# Fitting a helical minibinder to Bartonella replication protein C

The site on Bartonella replication protein C posed a problem of mixed chemistry. Aromatic and aliphatic side chains lay among acidic and basic ones, so a binder had to cover greasy surface without stranding a charge away from water or a partner.

The target sequence, possibly a single domain of the protein: MTFGHDKMAYEKKEKGKNETVLPPNNSTLPQIKPYMWIRALPHTAMYLDNRLTSVRDLIGSVGFLAKIMGISPSAVEEAKNTMGLEKTAFAMGIILEKQHRQLVISPGGYLRGIMAKEKRDELHLERSFYALLKENDTEKLNEKCIEKRIKKHQKMKNFTRSNQS

The starting binder, 86 residues long: MSRKKRARRRRRRLRRKLRAIRFFLQFFRRFLRQAAEAKEDDEDYEEDRRDFGRFFRIFRRFIKGFNPSELEEALIEFLEEEKEEQ

Computed backbone of the complex, before any changes:
């Protein structure tokens, strides 16, 4: 897959930042580090047994994810013909994550909207990915404390309940 | 952070959990309907069986994070919604 970009060779050397930094925000898929995937897409990762470190993991499960999302095989094929397997898998991972957050009502309809943006050269899936990453990082700081308490409480309930044997 | 903000965030998180259970139950219903209509005559059946097992393991792990009253509330909401759809 090619991402263009101008500022390709960049990452680290550009000082700094690098103003060249690529603008943007707009990181391309190669700039998404392995640890970011689960942080951005924790619910999608759940369906992959928490093994999500690259877009290849999504590609290997496109059929399973489509069944979960209720997207027909023909809709998936249409998306692959429009924007390629890699972009389709990336889009599906993002849509599934949003569906879990009730931000998407019709995943097939959303996928069609993404295809339309691709045809107009307006698609920027990485922006959605980084928005989810940012939102989840903020929530994670607080949830670790709460989750630790919940696990402790749940252990105590299980102990009390099953301990009659 | 104030106590109001903390309470509001906890409510939001709970609603996300309940919606996720509803999502799992809707998938369960779709899968069972497909299985009831499928014949066991080919490899598509075996793939669907593997996918169901995979989904079921994920579902079990997910619901262990809920207490009984959260599970009851989600089930009631799901059953009420199914009744409205007929």

The structures described here were computed models of the two proteins together, and every outcome was a prediction drawn from them, with nothing measured. Each variant was built on the best design up to that point, called the baseline, and compared with it. Mutations always refer to the binder.

## Helices 1 and 2 across the site

The first variant combined R13Q, D51E and K64R, and its predicted binding was weaker. In the starting design, binder R13 formed a salt bridge with target E143, while binder D51 lay against target F64 and paired with target K67. Binder K64 had no lasting contact. Glutamine removed a charge and glutamate lengthened an acidic side chain, either of which could have disturbed a pairing, but the variant could not be placed reliably enough to check.

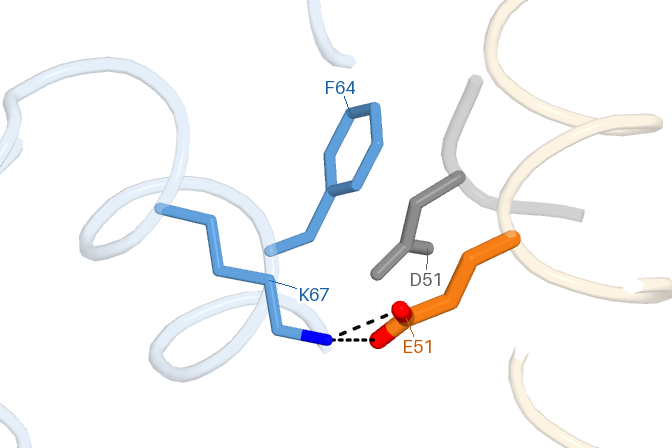
D51E beside target F64 and K67, with the old side chain in gray, the new one in orange and target residues in blue. In every panel, a dashed line is a polar contact in that particular model; the description keeps to bonds found in a majority of the models.

F27W, F62A and K64R together also weakened predicted binding. Binder F27 had rested on target K67 and I68, and binder F62 on target M46. Tryptophan might have crowded the first spot, or alanine left the second uncovered. With an uncertain pose and three simultaneous changes, both remained guesses.

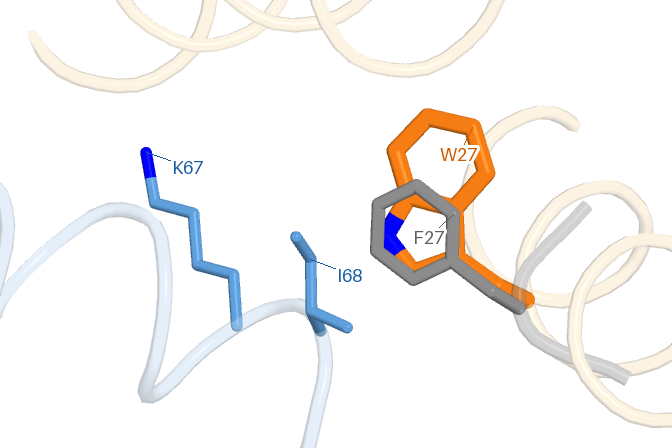
F27W near target K67 and I68, with the variant laid onto the earlier design's pose.

With A20F, F27E and R54E, predicted binding became far weaker, and no dependable pose emerged. Binder A20 had only grazed target H100, whereas binder R54 had hydrogen-bonded to target S61 and the Y47 backbone while lying along F64. The variant added bulk at 20, put an acid next to the nonpolar target I68 and reversed the charge at 54. Any of these could have been costly.

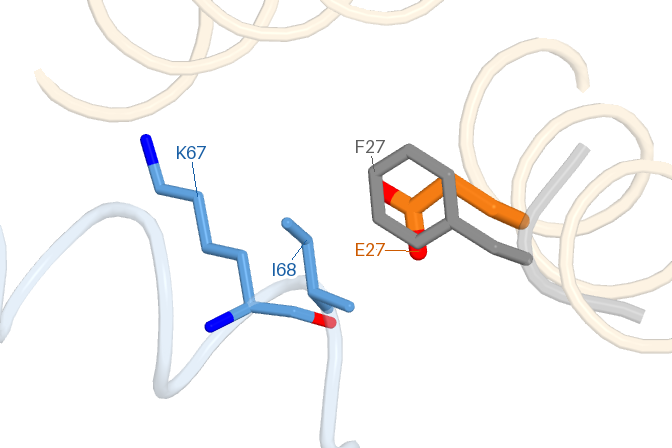
F27E near target K67 and I68, with the variant superposed on the earlier design's pose.

## The edges of the site and the surface beyond

R8L left predicted binding about the same. Neither arginine nor leucine at this position, early in helix 1, kept in contact with the target, so the change in chemistry apparently had little to act on.

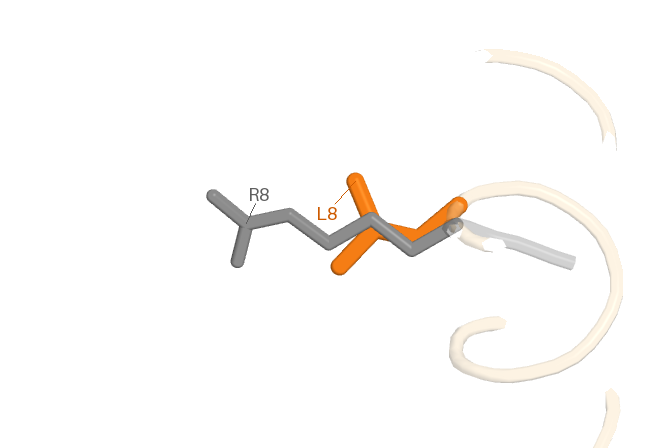
R8L, with the old binder laid onto the new pose and no target residue close enough to draw.

F27Y likewise made little difference to predicted binding. Tyrosine sat on target K67 and I68 just as phenylalanine had, which suggested that there was room for a hydroxyl but no particular reward for it.

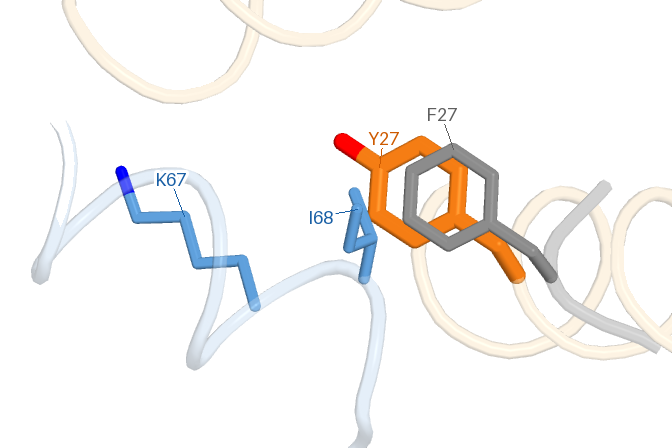
F27Y alongside target K67 and I68.

For P68V, in helix 3, the binding prediction was essentially unchanged. Replacing proline can alter backbone flexibility, but neither residue made steady contact with the target.

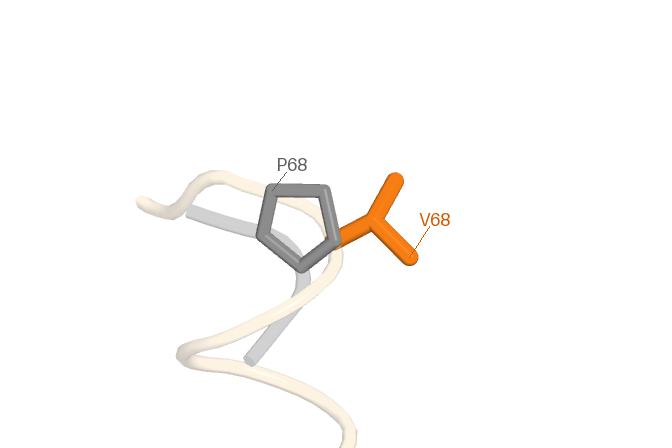
P68V, with the old binder superposed on the new pose and no target residue near enough to show.

The pair R30F and F62R came out roughly level in predicted binding. Binder R30 had hydrogen-bonded to the backbone of target I68, and phenylalanine leaned on target K67 instead. Arginine at 62 still covered target M46, presumably with its hydrocarbon stem. The pose shifted, and binder R16, R19 and F24 lost their contacts with target E139, Q102 and M46, respectively. An even outcome thus concealed a rearranged interface, and the starting design stayed the baseline.

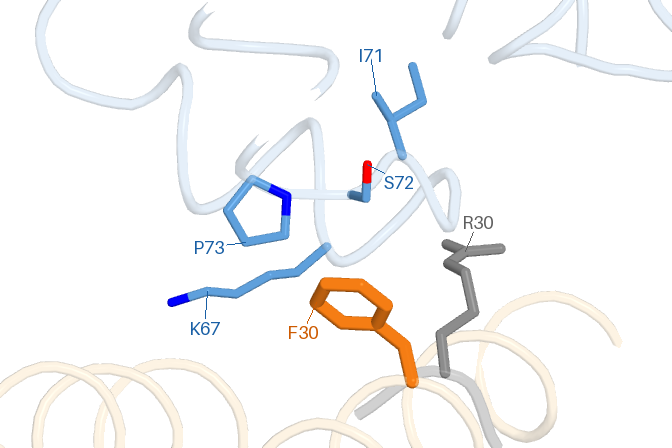
R30F near target K67, I71, S72 and P73, with the old binder laid onto the new pose.

## Helix 2 against target Y47, D49 and F64

Predicted binding was far weaker for R13Q with F55K, and the model gave no trustworthy placement. Binder F55 had packed against target Y47 and F64. Lysine would have brought a charge to that aromatic surface, close to the like charge of target K67. That was a plausible liability, although R13Q also removed the salt bridge to target E143.

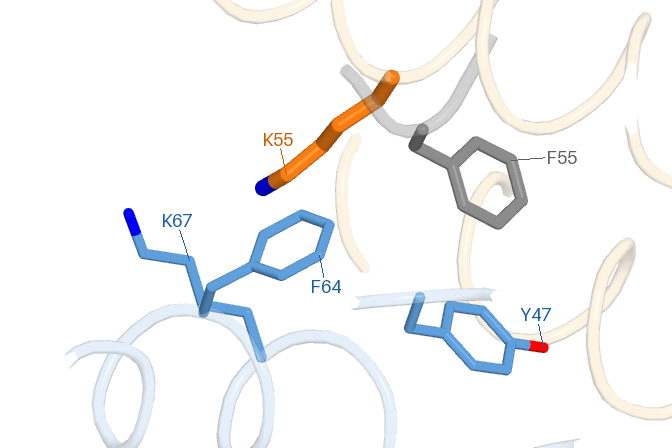
F55K near target Y47, F64 and K67, with the variant laid onto the earlier design's pose.

R54V alone gave weaker predicted binding and an uncertain pose. The short, branched valine could supply neither arginine's hydrogen bonds to target Y47 and S61 nor its reach along F64. The position seemed to need length, polarity or both.

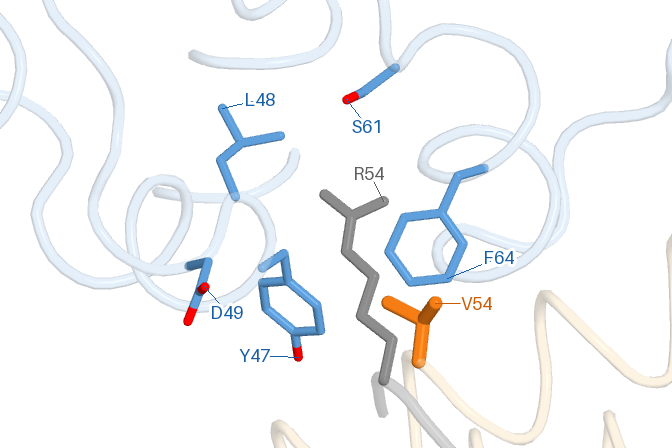
R54V among target Y47, L48, D49, S61 and F64.

R61L was also predicted to bind more weakly. Binder R61 had formed a salt bridge with D49 in a target loop, something leucine could not do. No reliable pose was obtained, but the lost charge pair was the simplest explanation.

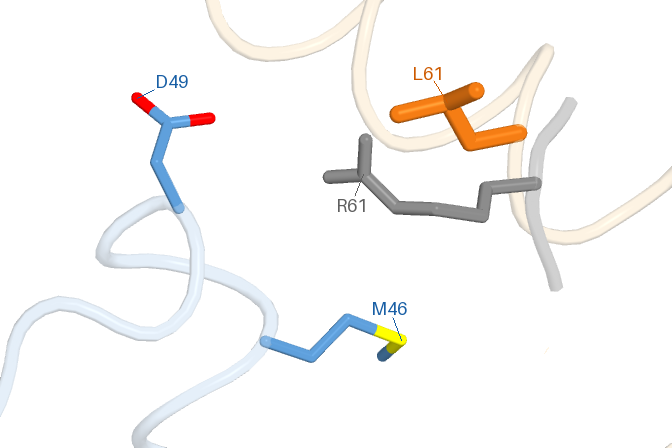
R61L next to target M46 and D49.

## The stretch from target M46 to I68 and its flanks

A20V, F27Q and F62I together strengthened predicted binding. Valine at 20 packed on target M46, where alanine had merely brushed H100, and isoleucine at 62 kept the contact with M46. Glutamine at 27 only skimmed target Y47 and I68, giving up the ring's packing. Elsewhere, binder R16 gained a salt bridge to target E143, and binder I58 left M46. A better aliphatic fit around the methionine may have helped, but no mutation could be credited separately. All three entered the baseline.

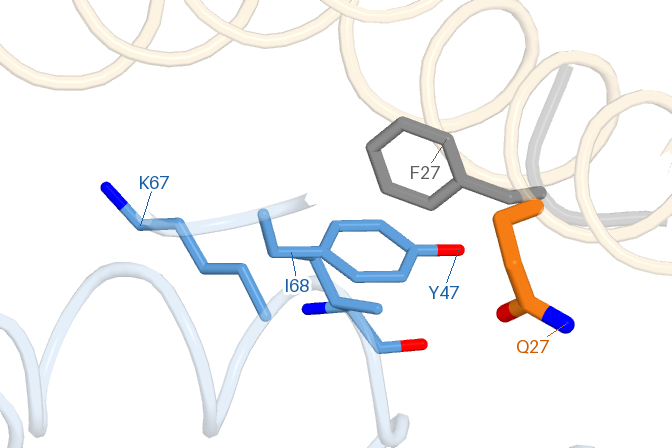
F27Q with target Y47, K67 and I68.

On this new baseline, R16I with R19K made predicted binding weaker. Binder R16 had paired with target E143, and isoleucine found no steady partner. Lysine at 19 still lay against target Q102, and binder Q27 gained packing on target I68. The missing salt bridge was the likelier cause, though the two mutations were not tested apart.

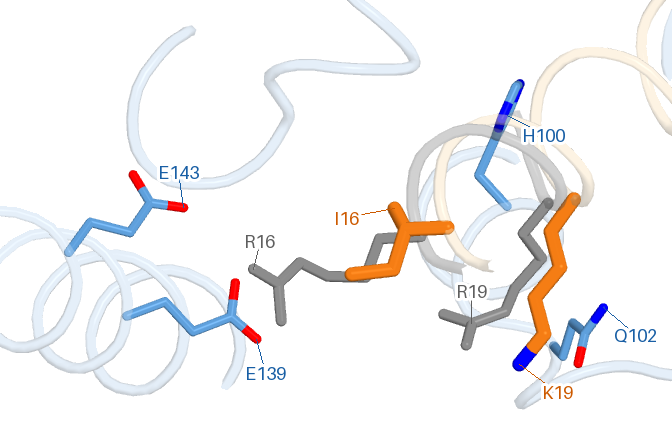
R16I and R19K near target H100, Q102, E139 and E143.

F55Y had little effect on predicted binding. Tyrosine kept the packing on target Y47 and F64 and also reached I68, as did binder Q27. The extra contact brought no evident benefit, and the mutation was not kept.

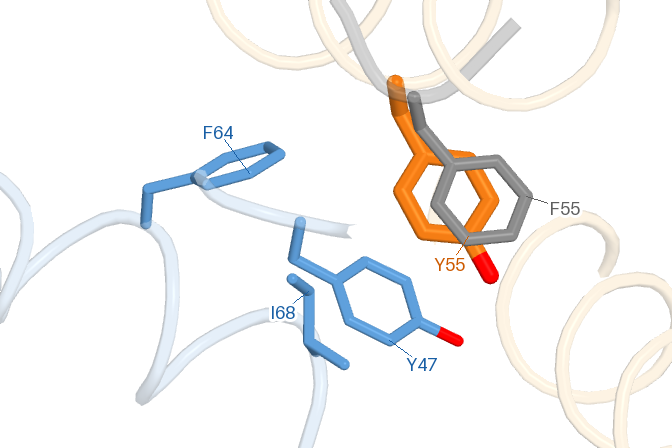
F55Y against target Y47, F64 and I68.

F24L produced stronger predicted binding and joined the baseline. Phenylalanine had touched both target M46 and Y47, while leucine touched only Y47. The contacts alone did not explain the gain, though a smaller, still hydrophobic side chain may have let helix 1 settle more comfortably.

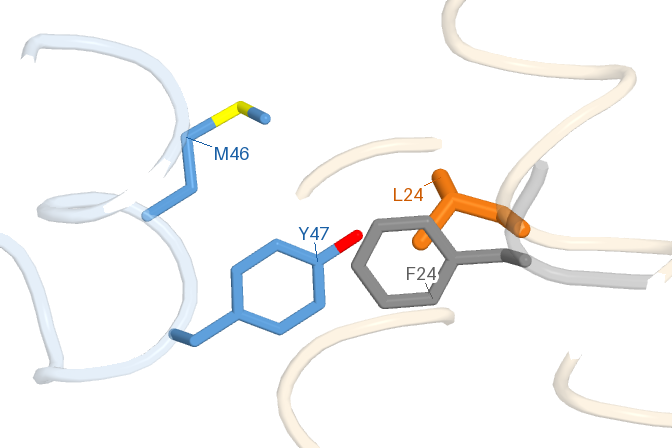
F24L beside target M46 and Y47.

## Polar groups around the aromatic patch

With R54Q, predicted binding stayed about where it was. Glutamine kept the packing on target F64 but lost the hydrogen bond to S61. The pose moved, bringing binder R16 onto target P42 and H43, and binder R19 onto H43. Their previous contacts with target E143 and Q102 disappeared, as did that of binder F23 with target Y47. Read alongside R54V on the earlier baseline, this suggested that a fairly long polar side chain could serve without a charge. The baseline retained arginine.

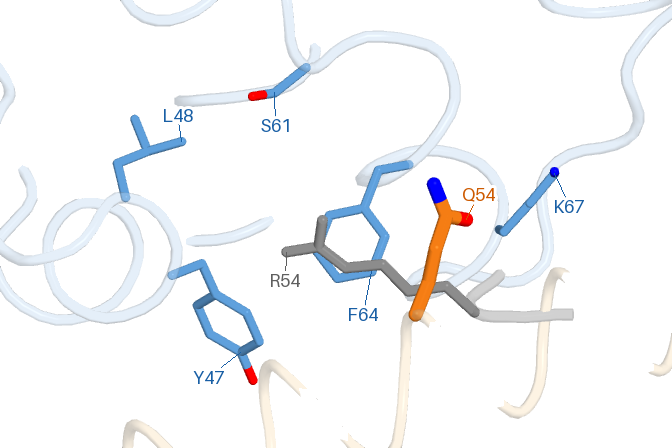
R54Q among target Y47, L48, S61, F64 and K67.

The combination of R16Q, L24K and E47A was predicted to bind far more weakly. It removed the salt bridges from binder R16 to target E143 and from binder E47 to target K67, and it put a charge where binder L24 had covered target Y47. The variant had no credible pose, so these possible costs could not be separated.

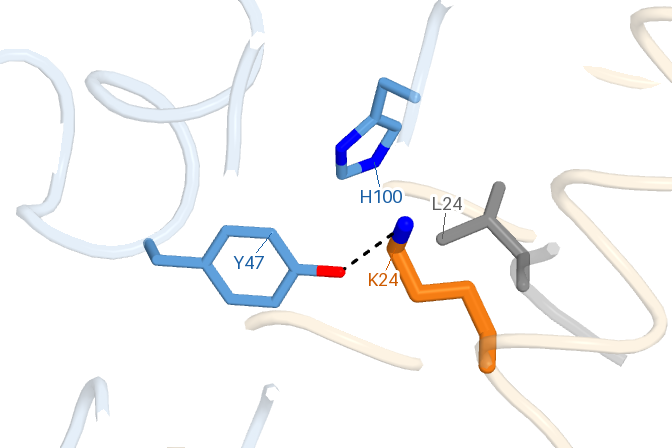
L24K near target Y47 and H100.

G53R with F55G gave stronger predicted binding. Position 53 had no steady target contact before or after. Binder F55 had by then been packing on target F64 and I68, and glycine scarcely reached F64. The pose shifted so that binder R8 formed a salt bridge with target E147, and binder R12 and R15 with target E143. Meanwhile binder R16, R19 and F23 let go of target E143, Q102 and Y47, respectively.

Removing the ring may have freed the binder to move, and arginine at 53 may have steadied the helix, since glycine is a poor helix former. Neither idea was tested alone. The result did suggest that the earlier trouble with R13Q and F55K involved more than a missing ring. Both mutations were carried forward.

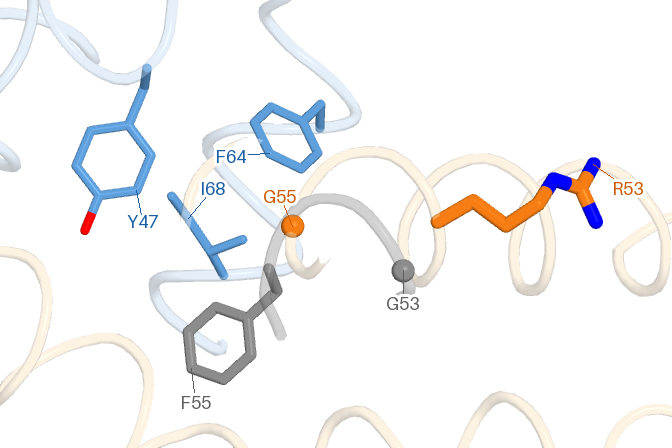
F55G and G53R with target Y47, F64 and I68.

Q27M strengthened predicted binding and was kept. Glutamine had made only glancing contact with target I68, whereas methionine packed against F64, K67 and I68. Its flexible, nonpolar chain plausibly suited this surface, perhaps using room left at binder position 55. Binder R19 gained a hydrogen bond to the backbone of target H100, and binder D48 and I62 gained packing on target K67 and M46, respectively. Binder R16 lost a salt bridge to target E139, and binder V20 drew away from target H43 and H100.

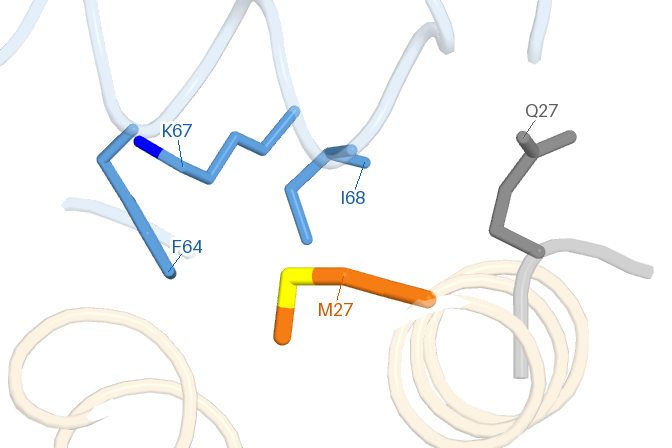
Q27M with target F64, K67 and I68.

## The interface as a whole

The Q27M variant was the best design overall, with a confidently modelled interface and far stronger predicted binding than the start. It differed from the starting binder by A20V, F24L, F27M, G53R, F55G and F62I.

Its sequence: MSRKKRARRRRRRLRRKLRVIRFLLQMFRRFLRQAAEAKEDDEDYEEDRRDFRRGFRIFRRIIKGFNPSELEEALIEFLEEEKEEQ

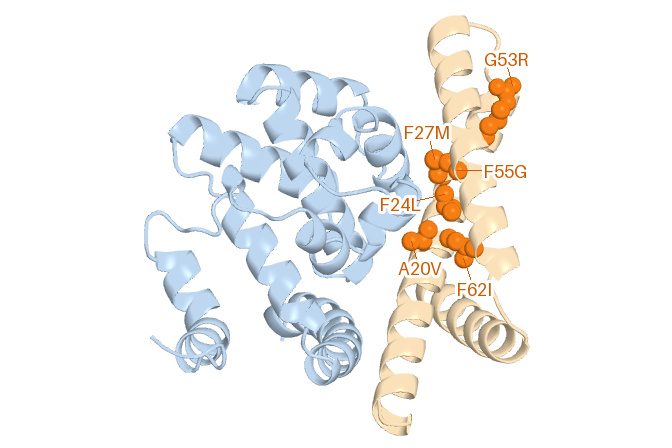
The whole final complex, with the target in pale blue, the binder in pale orange and side chains that differ from the start as orange spheres.

The predictions favored modest aliphatic side chains over the target's hydrophobic patch. Binder V20, L24, M27, I58 and I62 together covered target M46, Y47, F64 and I68, while binder F23 lay on target Q99 and H100. Leucine at 24 and methionine at 27 had the clearest support, since each won as a single mutation, although methionine was compared directly only with glutamine. Position 55 did not need a ring, at least with arginine at 53.

Around that patch, the models favored complementary charges and hydrogen bonds. Binder E47, D48 and D51 surrounded target K67, binder R61 paired with target D49, and binder E84 reached target R149. Binder R54 bonded to target S61 and the Y47 backbone, and binder R19 and R30 also bonded to target backbone. The arginines of helix 1 changed partners as the pose moved, ending with binder R12 on target E139 and binder R16 on target P42 and H43, so a basic face there seemed more useful than any fixed pairing.

The predictions argued most directly against trading binder R54 or R61 for a shorter hydrophobic residue. More tentatively, because the evidence came from combined mutations, they disfavored removing the charge at 13 or 16 and placing lysine at 24 or 55 or glutamate at 27, where the binder faced the target's nonpolar surface.